Shaping a minibinder against an acyl carrier protein

The surface this binder covered was a mostly helical patch on an acyl carrier protein from Eubacteriales. A phenylalanine, methionines and leucines gave it a greasy character, with acidic side chains and arginines alongside.

Target sequence: MVELERVQQLLAMASPKEIEEITPEKHLISDLEMDSFGLMEVVMAFEDEFGVEIPDRDLRLLDTVEDVLIYLEDKTGTQHMPARVF

Starting binder sequence: PSPEEERAMFERNRAELRELIEEAAREAKEKGDPELAAFAEFLIRQLDAAELLAEIFGMTPGQVLAQVNRRGAEWLERHRRERRERGLQ

Modelled complex:
């Protein structure tokens, strides 16, 4: 299960914004001021934290904090069938 | 410069930066420096994704390489200083 708080903590390593400003509607680049170096840094942190692989081509799917949450939930859930989908 | 010349400059600059990073990776292996080894791997991934990152951030691929070079050099300088302070090397 992907927790918002954990995602916020990881995103905060690559943003000048405080963790309280890292809300689901915020854009990683325009609102959180993440640069290309920081984006890759946090992507690799997500891979380590959640045990997933994030192909480079998927980076364009990560526009908002909510997009990150949805993406990571899908990646972790894809490794097992979530019972609640039924 | 023409688009062909810009592509050639980008590829040359990427290859040169990759060589420097690979030298750092070899140094990390020889000195038992896993943090530098992991950082070198991270930088290689940045180089490989440079065109995609440029598209996402509205930059030129050359600007992405310049950022990798600048931020990478800053990290490396800090890393080497910290190792000296710990008595390593």

The 89-residue minibinder laid its second helix across target Phe37, Met40 and Met44, reaching as far as Asp56 and Arg60. Its third helix met target Asp35, Ser36 and Phe37. Every structure and binding effect here was computed, not measured. Each variant was built from, and compared with, the best design so far, called the reference. Replacements always refer to the binder.

1. Let's talk about F42Q with Q89N. The pair was predicted to help binding. In the second helix, Phe42 had rested against target Phe37, Met40, Glu41 and Met44, whereas glutamine touched only Met44. Position 89, at the binder's tail, had no lasting contact either way. A smaller, polar side chain may have fitted more comfortably at 42, but neither replacement was tested alone. Both went into the new reference.

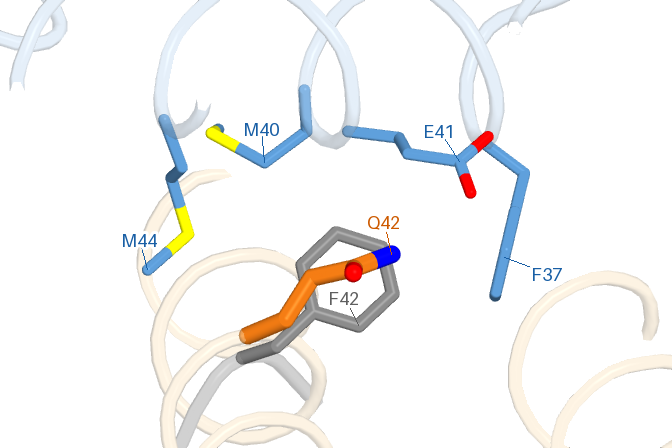
F42Q beside target Phe37, Met40, Glu41 and Met44, with the old side chain gray, the new one orange and target residues blue. Throughout, dashed lines are the polar contacts of just the one model drawn; some don't hold up in repeat predictions, and the text doesn't count them.

2. A8E with F39L is worth a look, because it greatly impaired predicted binding. Position 8, in the first helix, stayed off the target. Binder Phe39 had leaned on target Phe37, a contact leucine did not keep. Binder Gln67 also lost Phe37, and Arg71 lost its salt bridge to target Asp35. The aromatic pairing may have steadied this whole corner.

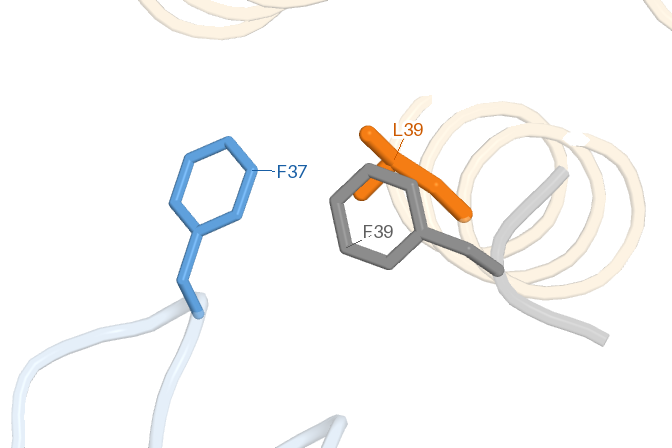
F39L beside target Phe37.

3. Introduced into the binder, E11A and E35A gave a computed affinity that was compromised. These positions, in the first and second helices, held no stable target contact before or after. Two negative charges were removed, but the contacts did not explain the result.

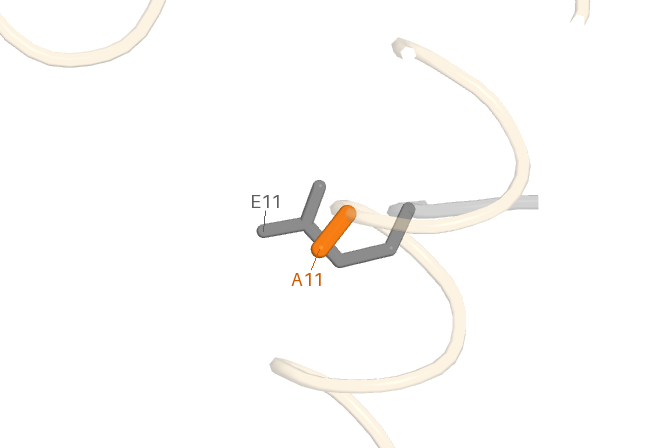
E11A, with no target residue near enough to draw.

4. The variant with Q42F and A49K was expected to leave this binder far less able to bind. Phe42 recovered its original contacts. Ala49 had touched target Asp56, and lysine formed a salt bridge with it while reaching Met40 and Leu59. Meanwhile, binder Arg45 lost its own bridge to Asp56 and its hydrogen bond to the backbone of target Ile54. The new charge may have displaced a better-placed one.

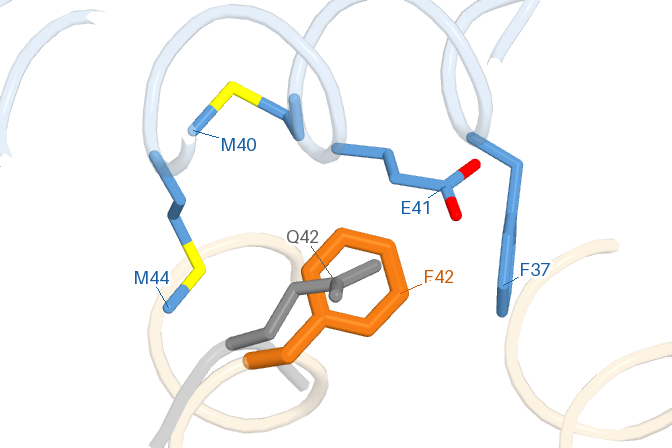
Q42F beside target Phe37, Met40, Glu41 and Met44.

5. Q67Y with R71F sharply weakened predicted binding. In the third helix, Gln67 had hydrogen-bonded to target Ser36, Arg71 had paired with target Asp35, and both had touched Phe37. The variant could not be placed reliably on the target, so its contacts were unknown. Two bulky rings plausibly made poor substitutes for those polar interactions.

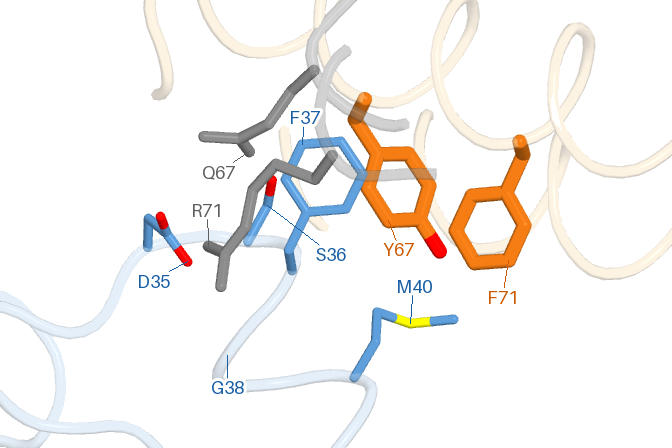
Q67Y and R71F near target Asp35, Ser36 and Phe37.

6. E41R and F57S on the binder: predicted binding flat versus the reference. Arginine gave up the contact that binder Glu41 had made with target Met44. Binder Phe57 had covered target Ile29, Asp35, Ser36 and Leu39, while serine kept only Ser36. Binder Leu52 gained target Arg60, perhaps compensating, or perhaps the ring mattered less than its contacts suggested. Neither replacement was kept.

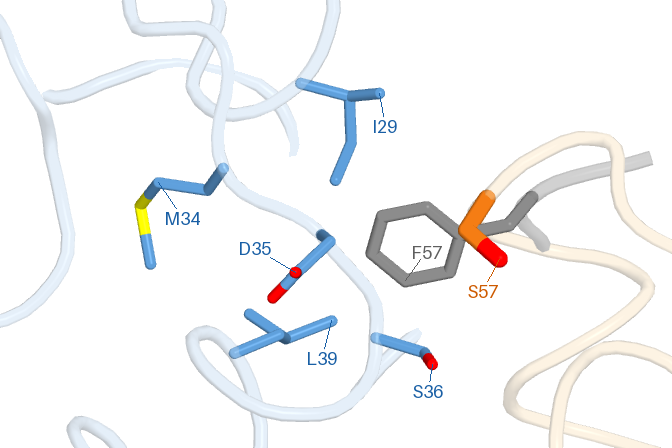
F57S near target Ile29, Asp35, Ser36 and Leu39.

7. Let's talk about R45K with F57Q. It hurt modelled binding badly. Binder Arg45 had lain along target Met40 and Met44, bridged Glu47 and Asp56, and hydrogen-bonded to the Ile54 backbone. Lysine merely grazed Asp56. Binder Gln57 touched target Asp35 and Ser36, bonding to the latter's backbone. Since losing Phe57 had been tolerated once, position 45 was the likelier cause: lysine keeps the charge but lacks arginine's broad head, which can engage several partners at once.

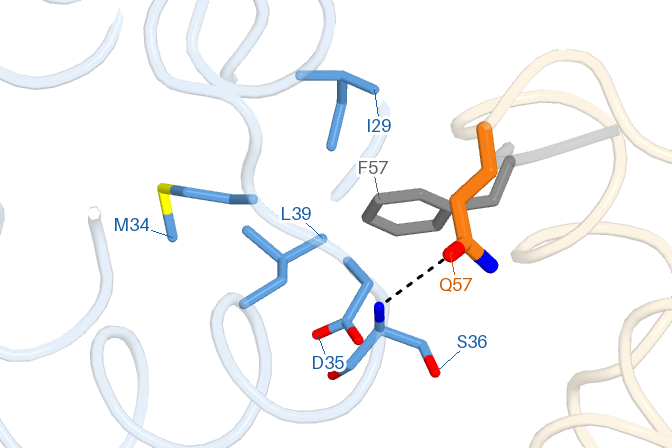
F57Q near target Ile29, Asp35, Ser36 and Leu39.

8. R45N with Q46R is worth a look, because it didn't appreciably move predicted binding. Binder Asn45 lost hold of the target. Next door, Gln46 had touched target Phe37 and Met40, and arginine there took over Arg45's partners: Met40, Met44, Glu47, Asp56 and the Ile54 backbone. The site apparently accepted an arginine from either position. The reference stayed unchanged.

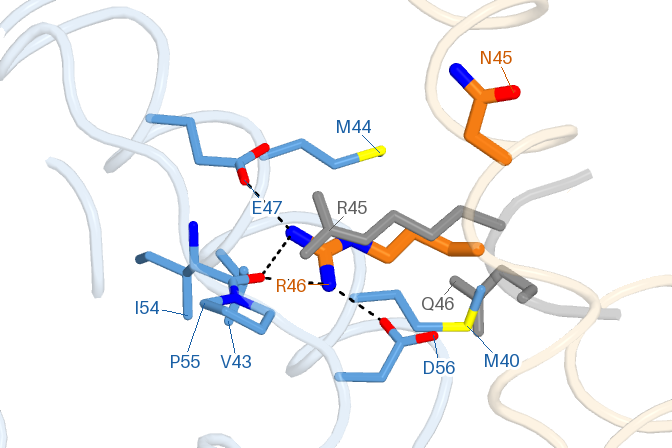
Q46R and R45N near target Met40, Met44, Glu47, Ile54 and Asp56.

9. Introduced into the binder, R45H and L53A gave a predicted affinity that was severely compromised. Histidine touched target Met44 and hydrogen-bonded to Asp56, but made neither of arginine's salt bridges. Binder Leu53 had rested on target Ser36 and Met40, while alanine only brushed Ser36. Lost charge pairing and thinner packing could both have contributed.

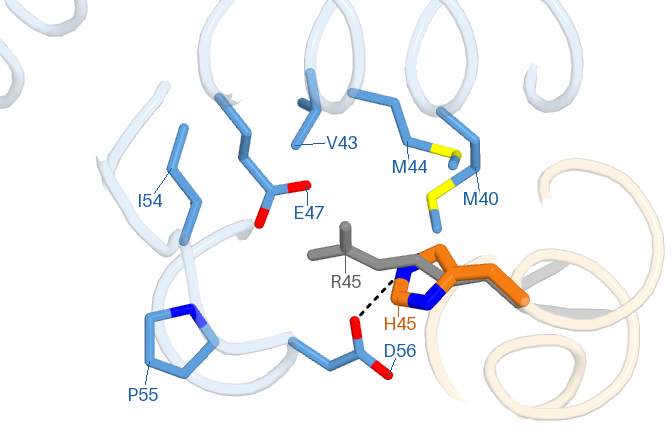
R45H near target Met40, Met44, Glu47 and Asp56.

10. The variant with R45F and G72V was computed to leave this binder much less able to bind. Phenylalanine lay against target Met40 and Asp56, but could offer no salt bridge or side-chain hydrogen bond. In the third helix, Gly72 had skimmed target Phe37, and valine made no lasting contact. Binder Phe39 also lost Phe37. Greasy bulk at 45 seemed no substitute for arginine, though valine may have shared the blame.

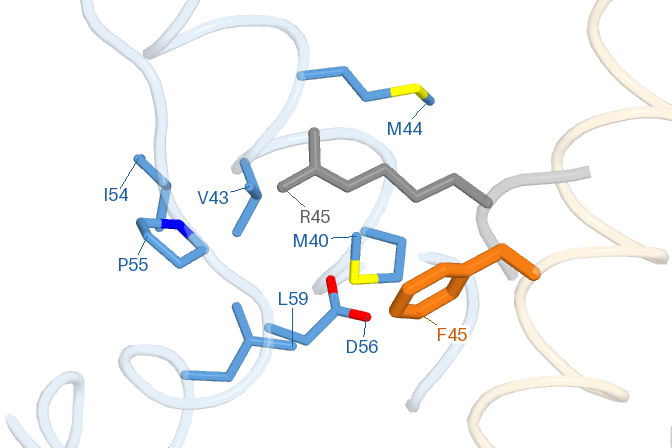
R45F near target Met40, Met44, Ile54 and Asp56.

11. Q46D with I56L weakened predicted binding. Leucine kept isoleucine's partners, target Leu59 and Arg60. Aspartate retained target Met40 but lost Phe37, as did binder Gln67. Poorer coverage of that ring, or extra negative charge facing an acidic target, might explain the drop.

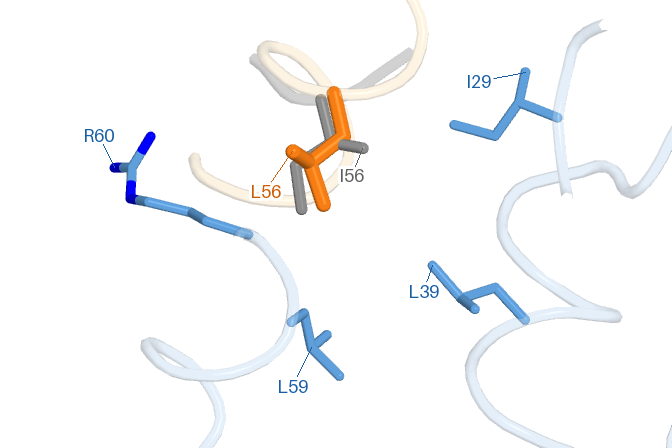
I56L near target Ile29, Leu39, Leu59 and Arg60.

12. A49L and R71K on the binder: predicted binding far down versus the reference. Lysine preserved Arg71's contacts with target Asp35 and Phe37. Leucine added target Met40 to alanine's contact with Asp56, but binder Arg45 lost its bridge to target Glu47, and binder Glu41 and Gln42 left Met44. Extra bulk at 49 may have nudged the helix out of place.

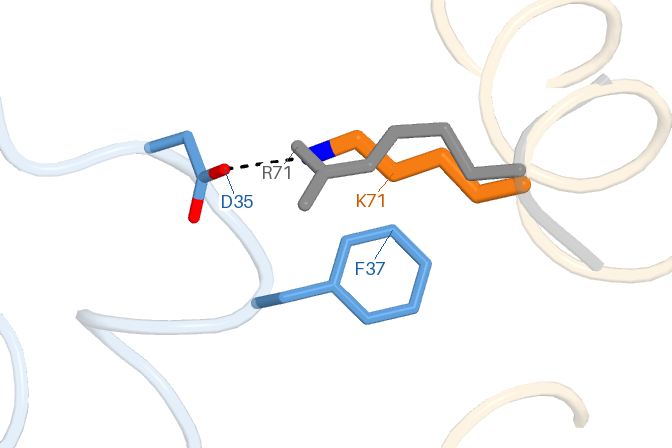
R71K beside target Asp35 and Phe37, with the old binder overlaid on the new pose.

13. Let's talk about E41R with Q46N. It left modelled binding about the same. Arginine only grazed target Met44, where glutamate had rested. Asparagine, shorter than glutamine, kept target Met40 and let go of Phe37. That contact from position 46 therefore looked dispensable, hinting that variant 11 had suffered for another reason. Neither replacement was carried forward.

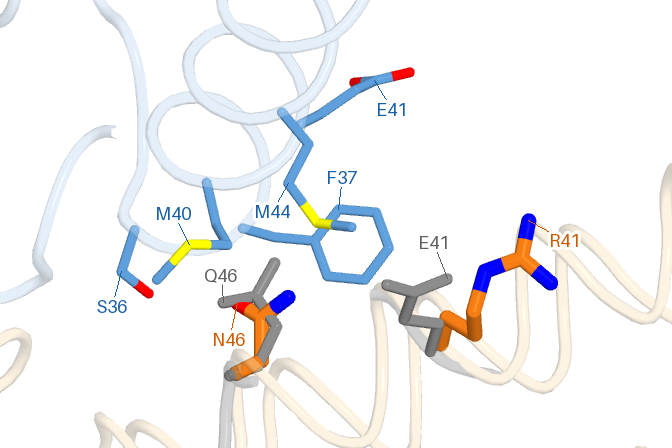
Q46N and E41R near target Phe37, Met40 and Met44.

14. L52W with R71A is worth a look, because it impaired computed binding. Binder Leu52 had touched target Asp56 and Leu59, and tryptophan traded Leu59 for Arg57. Alanine at 71 still met target Phe37 but could not pair with Asp35. Binder Glu55 also parted from target Arg60. The missing salt bridges offered a plausible explanation.

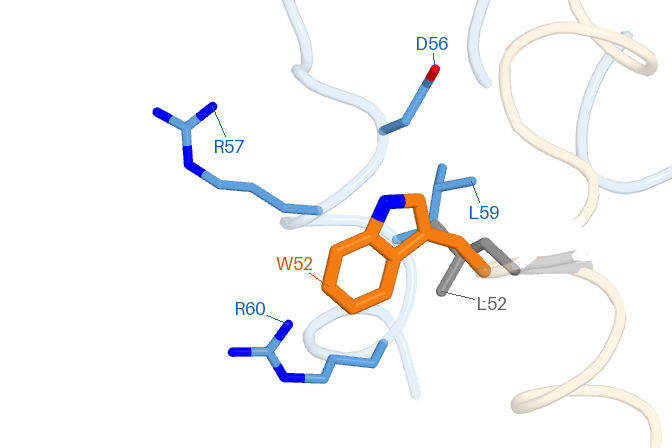
L52W beside target Asp56, Arg57, Leu59 and Arg60.

15. Introduced into the binder, L43Y and A49H gave a predicted affinity that was reduced. Histidine added a hydrogen bond to target Asp56, which alanine had simply touched. Tyrosine, however, lost Leu43's contact with target Phe37. Binder Gln67 also left that ring, and Leu52 left target Leu59. The larger side chains may have disturbed more than the new bond repaid.

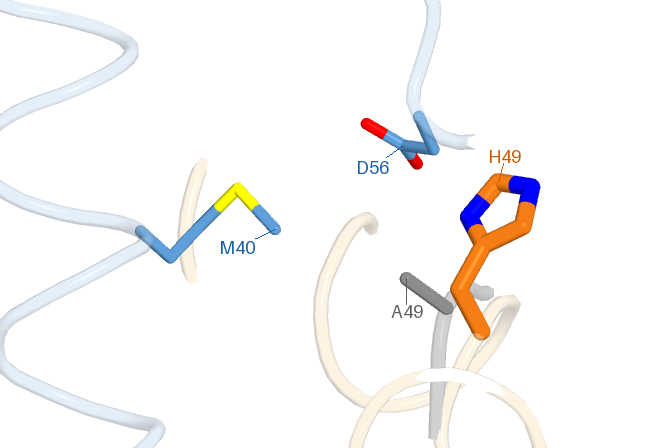
A49H beside target Met40 and Asp56.

16. The variant with I44R and E77R was expected to leave this binder better able to bind. Neither position, in the second and third helices respectively, had a lasting target contact before or after. Elsewhere, binder Gln46 and Gln67 gained hydrogen bonds to the backbone of target Ser36, while Leu43 and Gln67 eased off target Phe37. Added positive charge may have suited the acidic target at a distance, though direct contacts could not settle this. The pair was carried into the new reference.

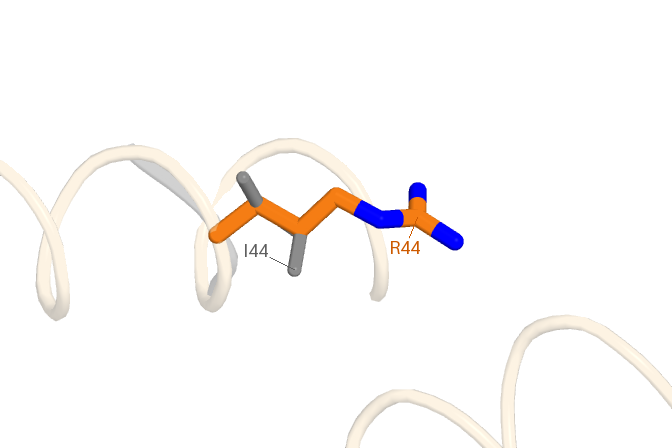
I44R, with no target residue near enough to draw.

17. F57L with R71Q greatly weakened modelled binding. Binder Phe57 had covered target Ile29, Asp35, Ser36 and Leu39, while Arg71 had held Asp35 and Phe37. No trustworthy arrangement emerged for the variant. Removing a charge and a ring that both met target Asp35 may have been too much at once.

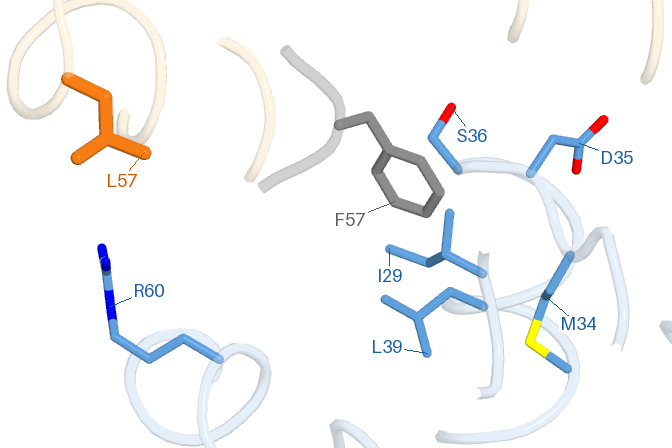
F57L near target Ile29, Asp35, Ser36 and Leu39, with the variant overlaid on the earlier design's pose.

18. L43M and F57R on the binder: predicted binding steeply down versus the reference. Methionine settled against target Phe37, which leucine had only skimmed. Arginine kept Phe57's contacts with target Ile29 and Asp35 but lost Ser36 and Leu39, and formed no salt bridge. Small serine had been tolerated here, so the trouble may have been a long, charged side chain in a partly greasy spot.

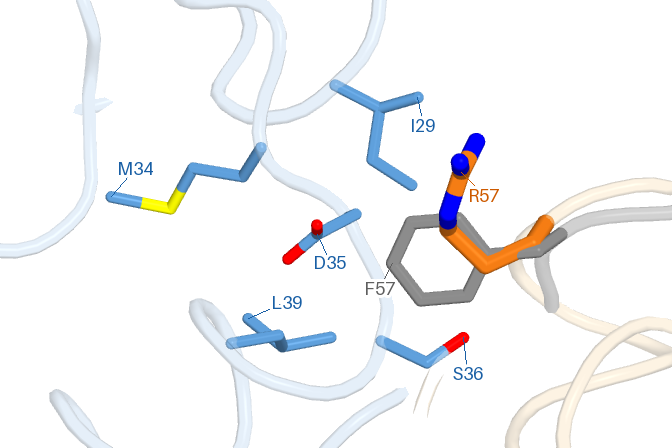
F57R near target Ile29, Asp35, Ser36 and Leu39.

The best design overall was variant 16, carrying F42Q, I44R, E77R and Q89N. Its predicted binding was far better than the starting binder's, and its interface was modelled with confidence.

Final sequence: PSPEEERAMFERNRAELRELIEEAAREAKEKGDPELAAFAEQLRRQLDAAELLAEIFGMTPGQVLAQVNRRGAEWLRRHRRERRERGLN

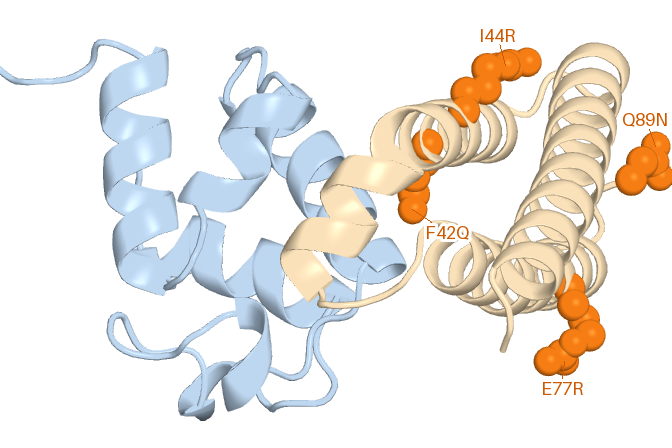
The final complex, with the target pale blue, the binder pale orange and side chains that differ from the start as orange spheres.

So what did this target want? The predictions favored an arginine at binder position 45, or alternatively 46, lying over target Met40 and Met44 and reaching Glu47, Asp56 and the Ile54 backbone. They also favored keeping binder Phe39 against target Phe37, Gln67 bonded to target Ser36, and Arg71 paired with target Asp35. Binder Leu52, Leu53, Ile56 and Phe57 supplied hydrophobic packing in the final model, and Glu55 paired with target Arg60. The improved designs had glutamine at 42, and the best added positive charge outside the contact surface.

The predictions argued against enlarging binder Ala49, replacing Arg71, or removing Arg45 without a neighboring arginine to take over. At binder position 57, serine was tolerated, but variants with glutamine, leucine or arginine fared poorly. Because replacements always came in pairs, each of these single-position preferences remains an inference.